# Mutating a nanobody against DnaJ

The target is the chaperone protein DnaJ from Candidatus Methanollivieraceae: MGNRRYEEIEKAAKVLGLHDTATMNEIKENYRKLMIRWHPDICRENQKKCEEMVREIAHAYRIIIDYCNNYEYSFRREDLKRARSYKEYEEWWHERFGDDPIWGEGNRRKNAEG

The starting binder is a nanobody, numbered sequentially: QVQLQESGGGLVQAGGSLRLSCAASGRTVSDFFMGWYRQAPGKERELVATITIFGTKLYADSVRGRFTIARDNAKNTVYLQMNSLNPEDTAVYYCNADNRWIVGRDSGNYWGQGTQVTVSS

In silico complex, binder last:
Amino acid sequence: MGNRRYEEIEKAAKVLGLHDTATMNEIKENYRKLMIRWHPDICRENQKKCEEMVREIAHAYRIIIDYCNNYEYSFRREDLKRARSYKEYEEWWHERFGDDPIWGEGNRRKNAEG
Amino acid sequence: QVQLQESGGGLVQAGGSLRLSCAASGRTVSDFFMGWYRQAPGKERELVATITIFGTKLYADSVRGRFTIARDNAKNTVYLQMNSLNPEDTAVYYCNADNRWIVGRDSGNYWGQGTQVTVSS
Repeated sequence: MGNRRYEEIEKAAKVLGLHDTATMNEIKENYRKLMIRWHPDICRENQKKCEEMVREIAHAYRIIIDYCNNYEYSFRREDLKRARSYKEYEEWWHERFGDDPIWGEGNRRKNAEG
Repeated sequence: QVQLQESGGGLVQAGGSLRLSCAASGRTVSDFFMGWYRQAPGKERELVATITIFGTKLYADSVRGRFTIARDNAKNTVYLQMNSLNPEDTAVYYCNADNRWIVGRDSGNYWGQGTQVTVSS
């Protein structure tokens, strides 16, 4: 049971053209591009094959979205500071606004922790 | 980027059976919609069977119930078992690997050189 679920998630990621990691924005964008590419008005393959590709893409998307919807996110500051998105956001924020951090890893410093 | 090598074609009497093999190299068959197409003289190439990433099998109406597609990931090979053959199945059969659902440079639609199947009687 557990191994089958991981295999389905891995297959779904392959179908959506995702790498080892992806943001929700990347997942949605890849899904949108693929649904357009295989739309019946654009697809120049056998009609049954085109329809099946659309079904595979939609099925993959449902699997990935279910995985994401059931993932437990932490909103504790320590965990947010370690998240990759927070690190990128904090660097963006520092470029524009200085030391008013929202999220980030605890490696920044010469400061309070030192 | 993927190379496909068909084998198993030949001459067979009506009612007989053949098993086509398609060995892939360079990439794994599990990364593609794998399929078989055929082209008879004077006709356009047509889909015979495909197996999807999730393992769904799709067949042309003319071969449903007689042909079976299978994928062996360990051997990186796709098969077409053809039973109850009739003369209208005579064609060159091509292996196909298609991952054009993805975006980018790893996307492609790849073909083997084909193998002749001739059904006599």

All structures and binding effects here are computed, not measured, and may be mistaken.

## Trial 1: L58N/V103G

Binder L58 rests against target K48 and K49, while binder V103 has no steady contact. What do asparagine and glycine do here?

Prediction: Binding is greatly reduced, and no reliable pose emerges. Losing leucine's nonpolar surface or loosening CDR3 with glycine could be responsible.

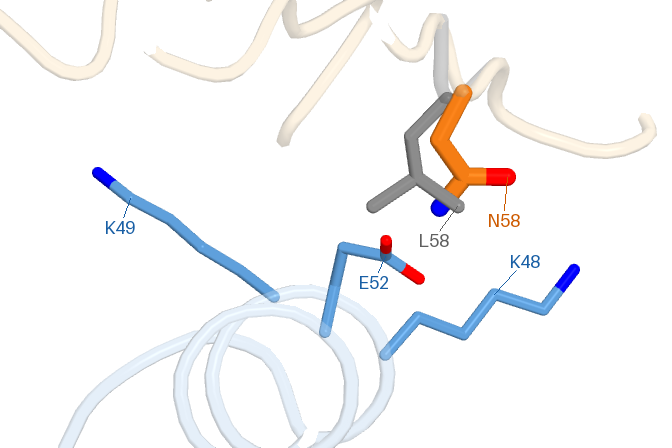
L58N is overlaid on the earlier pose near target K48, K49 and E52, with the old side chain gray, the new orange and target residues blue. Only one of the repeated predictions is pictured each time, with dashes for its possible hydrogen bonds; the text counts only contacts that most of the models share.

## Trial 2: F33R/N109G

Binder F33 lies against target M53 and E56, and binder N109 grazes target E45. How do arginine and glycine fare?

Prediction: The pair is very harmful, leaving the pose uncertain. Arginine may suit the nonpolar methionine poorly, but this trial cannot separate the mutations.

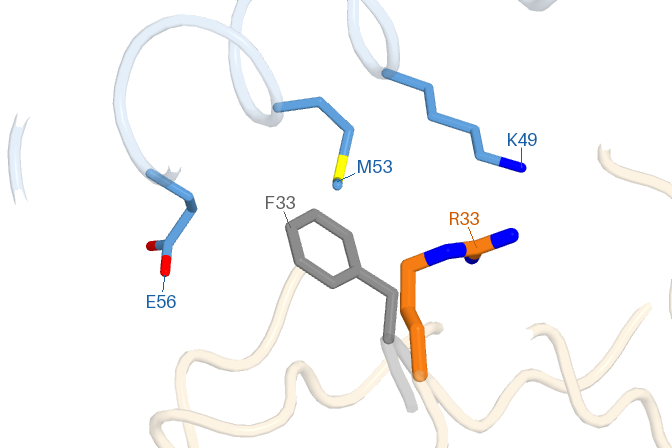
F33R is shown with target K49, M53 and E56.

## Trial 3: R100E/I102T

Binder R100 touches target W38, forms a salt bridge with E45, sits near positive K49 and makes a backbone hydrogen bond with R37. Binder I102 brushes target K14, G17 and L34. What follows from reversing one's charge and making the other polar?

Prediction: Binding is improved, and this becomes the current lead. Binder E100 keeps only the R37 bond, and T102 gains its own backbone hydrogen bond with that target residue. Relief of repulsion from target K49 may outweigh the lost salt bridge.

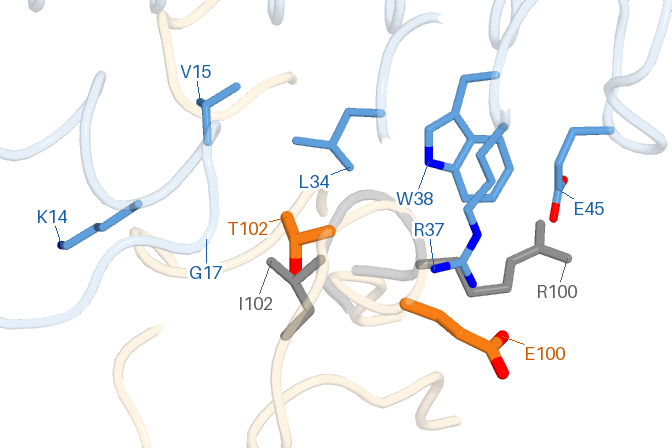
R100E/I102T is shown with target residues including R37, W38 and E45.

## Trial 4: N99E

Binder N99 has no steady target contact. Does an acid here matter?

Prediction: Binding is sharply reduced, with no dependable pose. Contacts do not explain this, though three consecutive binder acids, D98, E99 and E100, might distort the loop.

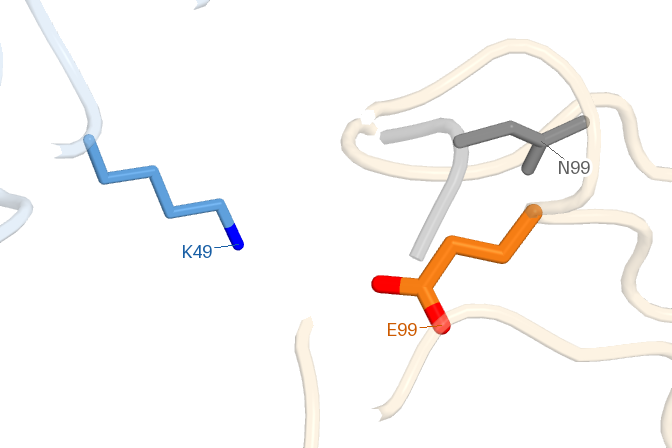
N99E is shown with target K49.

## Trial 5: F33W

In the current lead, binder F33 touches target K49, M53 and E56. What does a larger ring do?

Prediction: Binding is essentially unchanged, so F33 stays. Tryptophan adds contact with target E52 and a hydrogen bond to E56, suggesting spare room but little to gain by filling it.

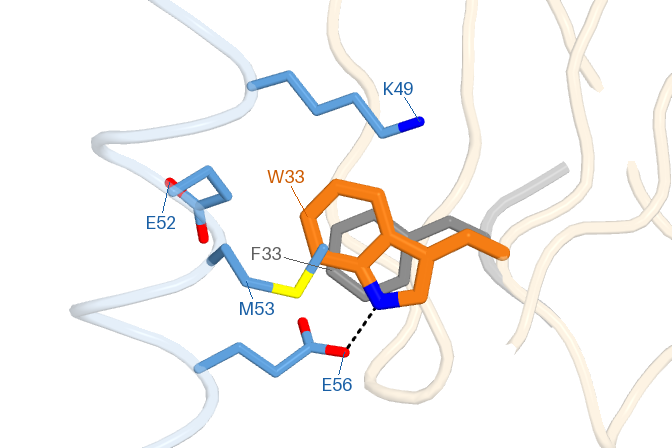
F33W is shown with target K49, E52, M53 and E56.

## Trial 6: I53R/D98T

Binder I53 leans on target K11 and V15 and makes a backbone hydrogen bond with E56. Binder D98 pairs with target K49 near negative E45. What happens with arginine and threonine?

Prediction: Together they are very harmful, and no convincing pose is found. Placing a positive charge beside target K11, losing the K49 salt bridge, or both could explain it.

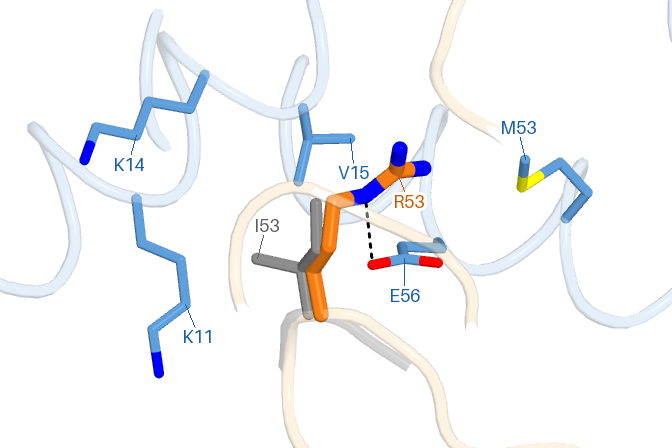
I53R is shown with target residues including K11, V15 and E56.

## Trial 7: F33R

Binder F33 covers target K49, M53 and E56. What does arginine do by itself?

Prediction: Binding is again greatly reduced, without a trustworthy pose. F33R therefore needs no help from N109G to do damage, probably because it puts a positive charge beside a target lysine and methionine.

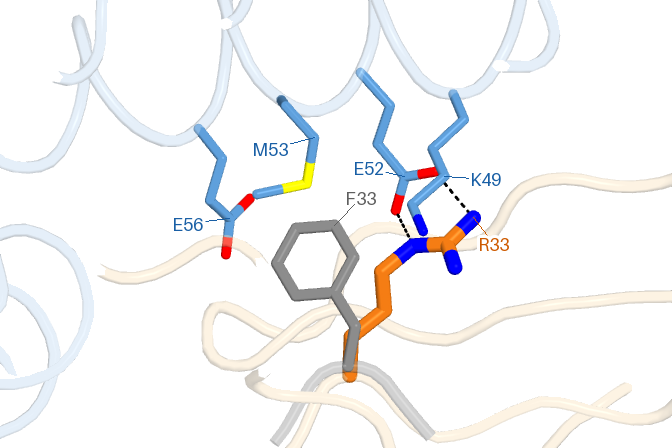
F33R is shown with target K49, E52, M53 and E56.

## Trial 8: N96V

Binder N96 only skims target K49. How does a nonpolar valine compare?

Prediction: The mutation is harmless but is not kept. Valine makes no steady contact, while binder I53 picks up target K14. Position 96 seems peripheral.

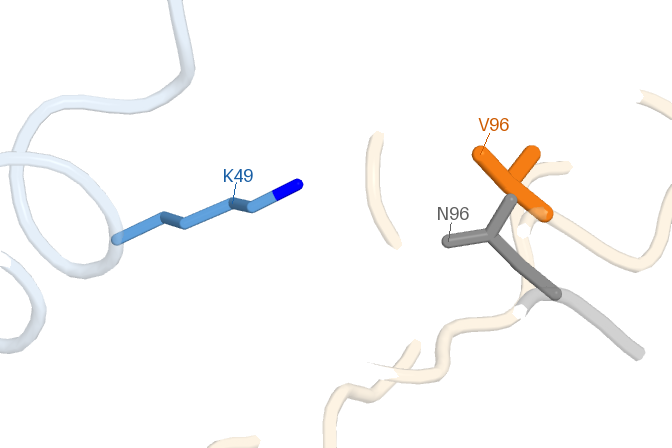
N96V is shown with target K49.

## Trial 9: T52S

Binder T52 touches and hydrogen-bonds to target E56. Does its methyl group matter?

Prediction: Binding is about the same, and T52 stays. Serine preserves both interactions, so a small side chain with a hydroxyl appears sufficient.

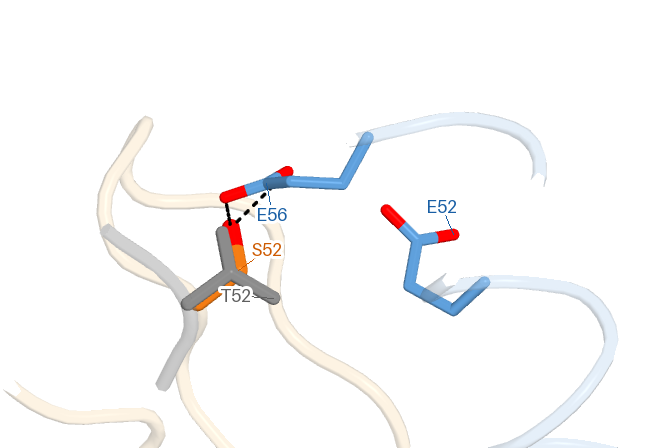
T52S is shown with target E52 and E56.

## Trial 10: F54L/T102N

Binder F54 nestles among target K11, A12, V15, E56, H59, A60 and I63, with a backbone hydrogen bond to E56. Binder T102 has its backbone bond with target R37. What do leucine and asparagine change?

Prediction: Binding is much reduced, and the pose becomes unreliable. Leucine may fit this pocket between helices less well than a flat ring, although T102N could contribute.

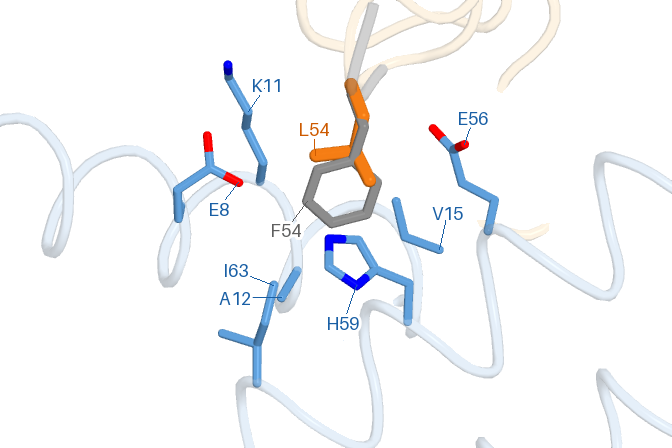
F54L is overlaid on the earlier pose with target residues including V15, H59 and I63.

## Trial 11: T52Y/F54Y

Binder T52 hydrogen-bonds to target E56, next to the pocket holding binder F54. What is the effect of two tyrosines?

Prediction: They prove very harmful, yielding no credible pose. Tyrosine may crowd position 52 or bury an unpaired hydroxyl at 54; neither is tested alone.

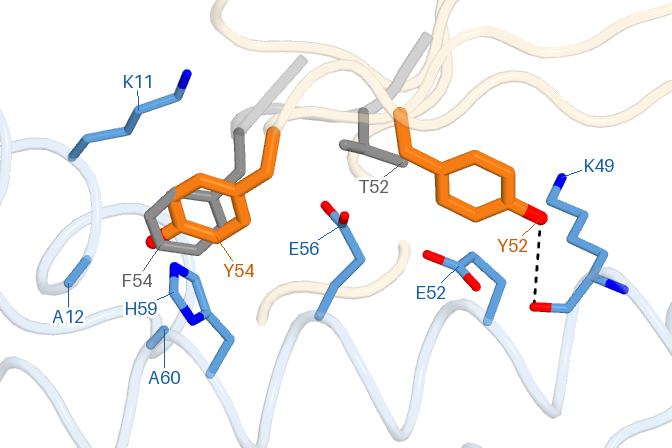
T52Y/F54Y is shown with target residues including A12, E56 and A60.

## Trial 12: W101Y

Binder W101 contacts target V15, W38 and M53, with a backbone hydrogen bond to W38. How does a smaller aromatic fare?

Prediction: Binding is largely unchanged, and the current lead stands. Tyrosine loses target W38 but keeps V15 and M53, which may be the more useful contacts.

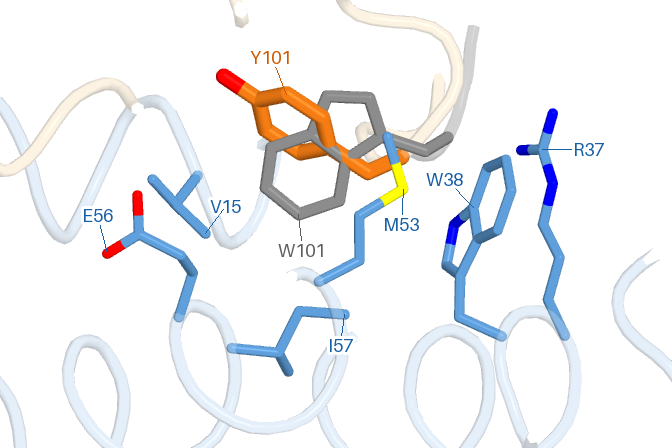
W101Y is shown with target residues including V15, W38 and M53.

## Trial 13: T102I

Binder T102 makes a backbone hydrogen bond with target R37. What does restoring isoleucine do?

Prediction: The reversal is harmless, though T102 is retained. Isoleucine touches target G17, and binder W101 takes over backbone bonding with target R37. This points to R100E as the main source of trial 3's gain.

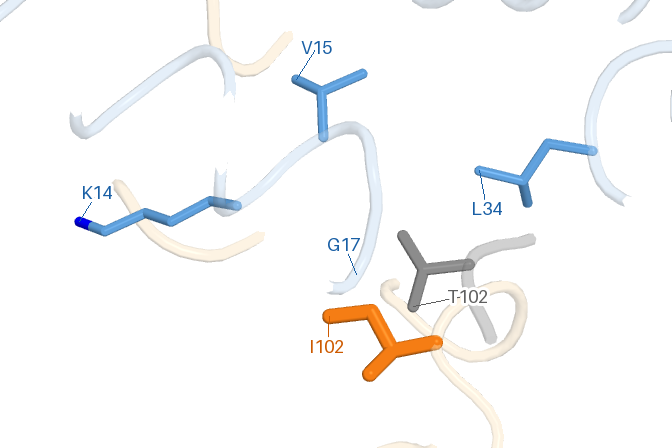
T102I is shown with target K14, V15, G17 and L34.

## Trial 14: F33L/L58P

Binder F33 meets target K49, M53 and E56, and binder L58 now touches target E52. What do leucine and proline bring?

Prediction: Binding is effectively unchanged, and neither mutation is kept. Leucine holds target K49 and M53, while proline holds E52. Nonpolar character may matter more than exact shape at both positions.

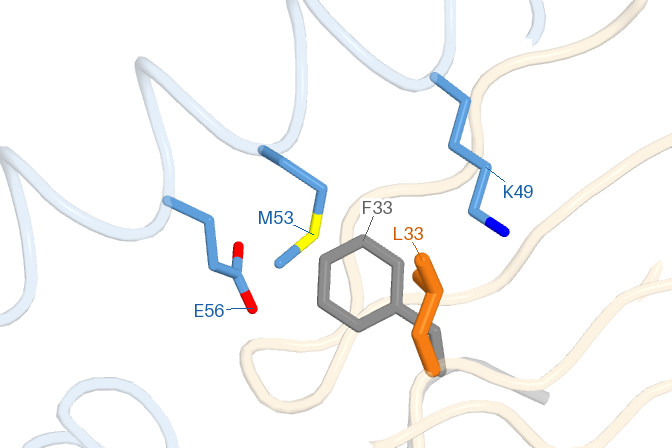
F33L is shown with target K49, M53 and E56.

## Trial 15: E100I/W101Y

Binder E100 has only its backbone bond with target R37, while binder W101 contacts target V15, W38 and M53. What happens when isoleucine accompanies tyrosine?

Prediction: The pair is helpful and becomes the current lead. Binder I100 takes over target V15 and M53, and binder Y101 moves to target G17. Since W101Y alone was neutral, the gain likely depends on isoleucine covering that nonpolar patch, perhaps with tyrosine's help.

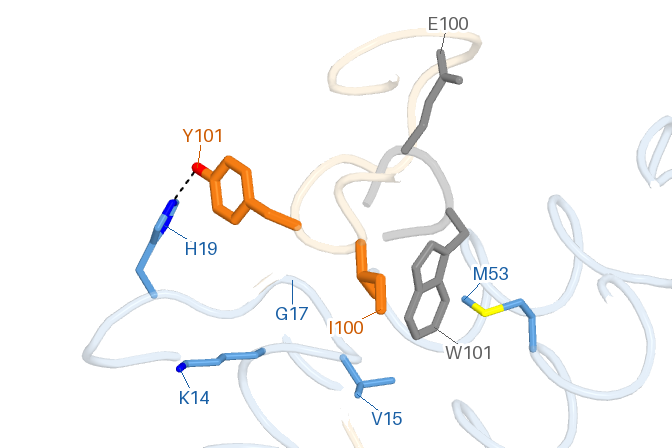
E100I/W101Y is shown with the old binder laid onto the new pose, near target residues including V15, G17 and M53.

## Trial 16: N99E

Binder N99 now grazes target R37. What does glutamate do in this loop?

Prediction: Binding is improved, and the mutation is kept. Binder E99 has no steady target contact, so any benefit is probably indirect. The contrast with trial 4 may arise because its neighbor at 100 is no longer acidic.

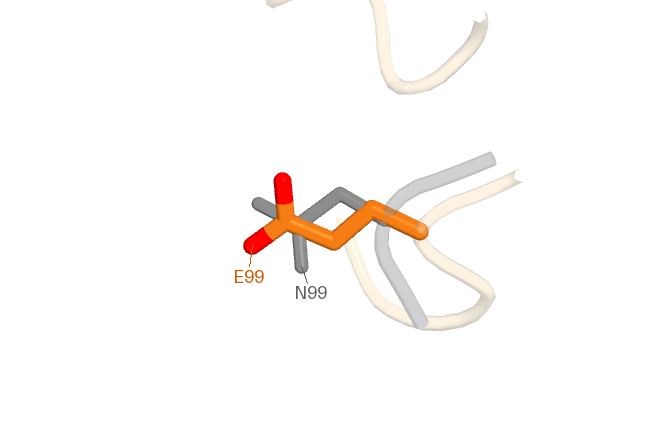
N99E is shown, with no target residue close enough to draw.

## The final design

The best design carries N99E/R100I/W101Y/I102T, all in CDR3: QVQLQESGGGLVQAGGSLRLSCAASGRTVSDFFMGWYRQAPGKERELVATITIFGTKLYADSVRGRFTIARDNAKNTVYLQMNSLNPEDTAVYYCNADEIYTVGRDSGNYWGQGTQVTVSS

Its predicted binding is greatly improved over the start, with moderate confidence in the modelled interface.

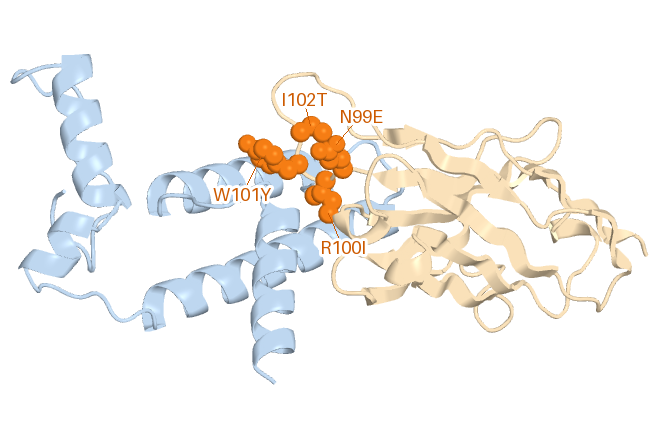
The final complex shows the target in pale blue, the binder in pale orange and the changed side chains as orange spheres.

## What this target wants

The predictions favor keeping binder F54 in the pocket around target A12, V15, H59, A60 and I63, and binder I53 against target K11 and V15. Binder position 52 suits a small hydroxyl side chain that reaches target E56. Binder position 33 accepts phenylalanine, tryptophan or leucine over target M53. Binder D31, D61 and D98 form salt bridges with target K14, K48 and K49, respectively, though none is tested alone.

In CDR3, the favored arrangement has nonpolar binder I100 against target M53. Aromatic binder Y101 lies against target L16, G17, N30 and L34 and hydrogen-bonds to N30.

The predictions disfavor arginine at binder position 33 and, less directly, at 53 and 100, all near target lysines. Replacing binder F54 or enlarging T52 looks risky, though the evidence comes from paired mutations. Glutamate at binder position 99 is favored beside I100/Y101 but disfavored beside E100/W101, so judge each CDR3 mutation together with its neighbors.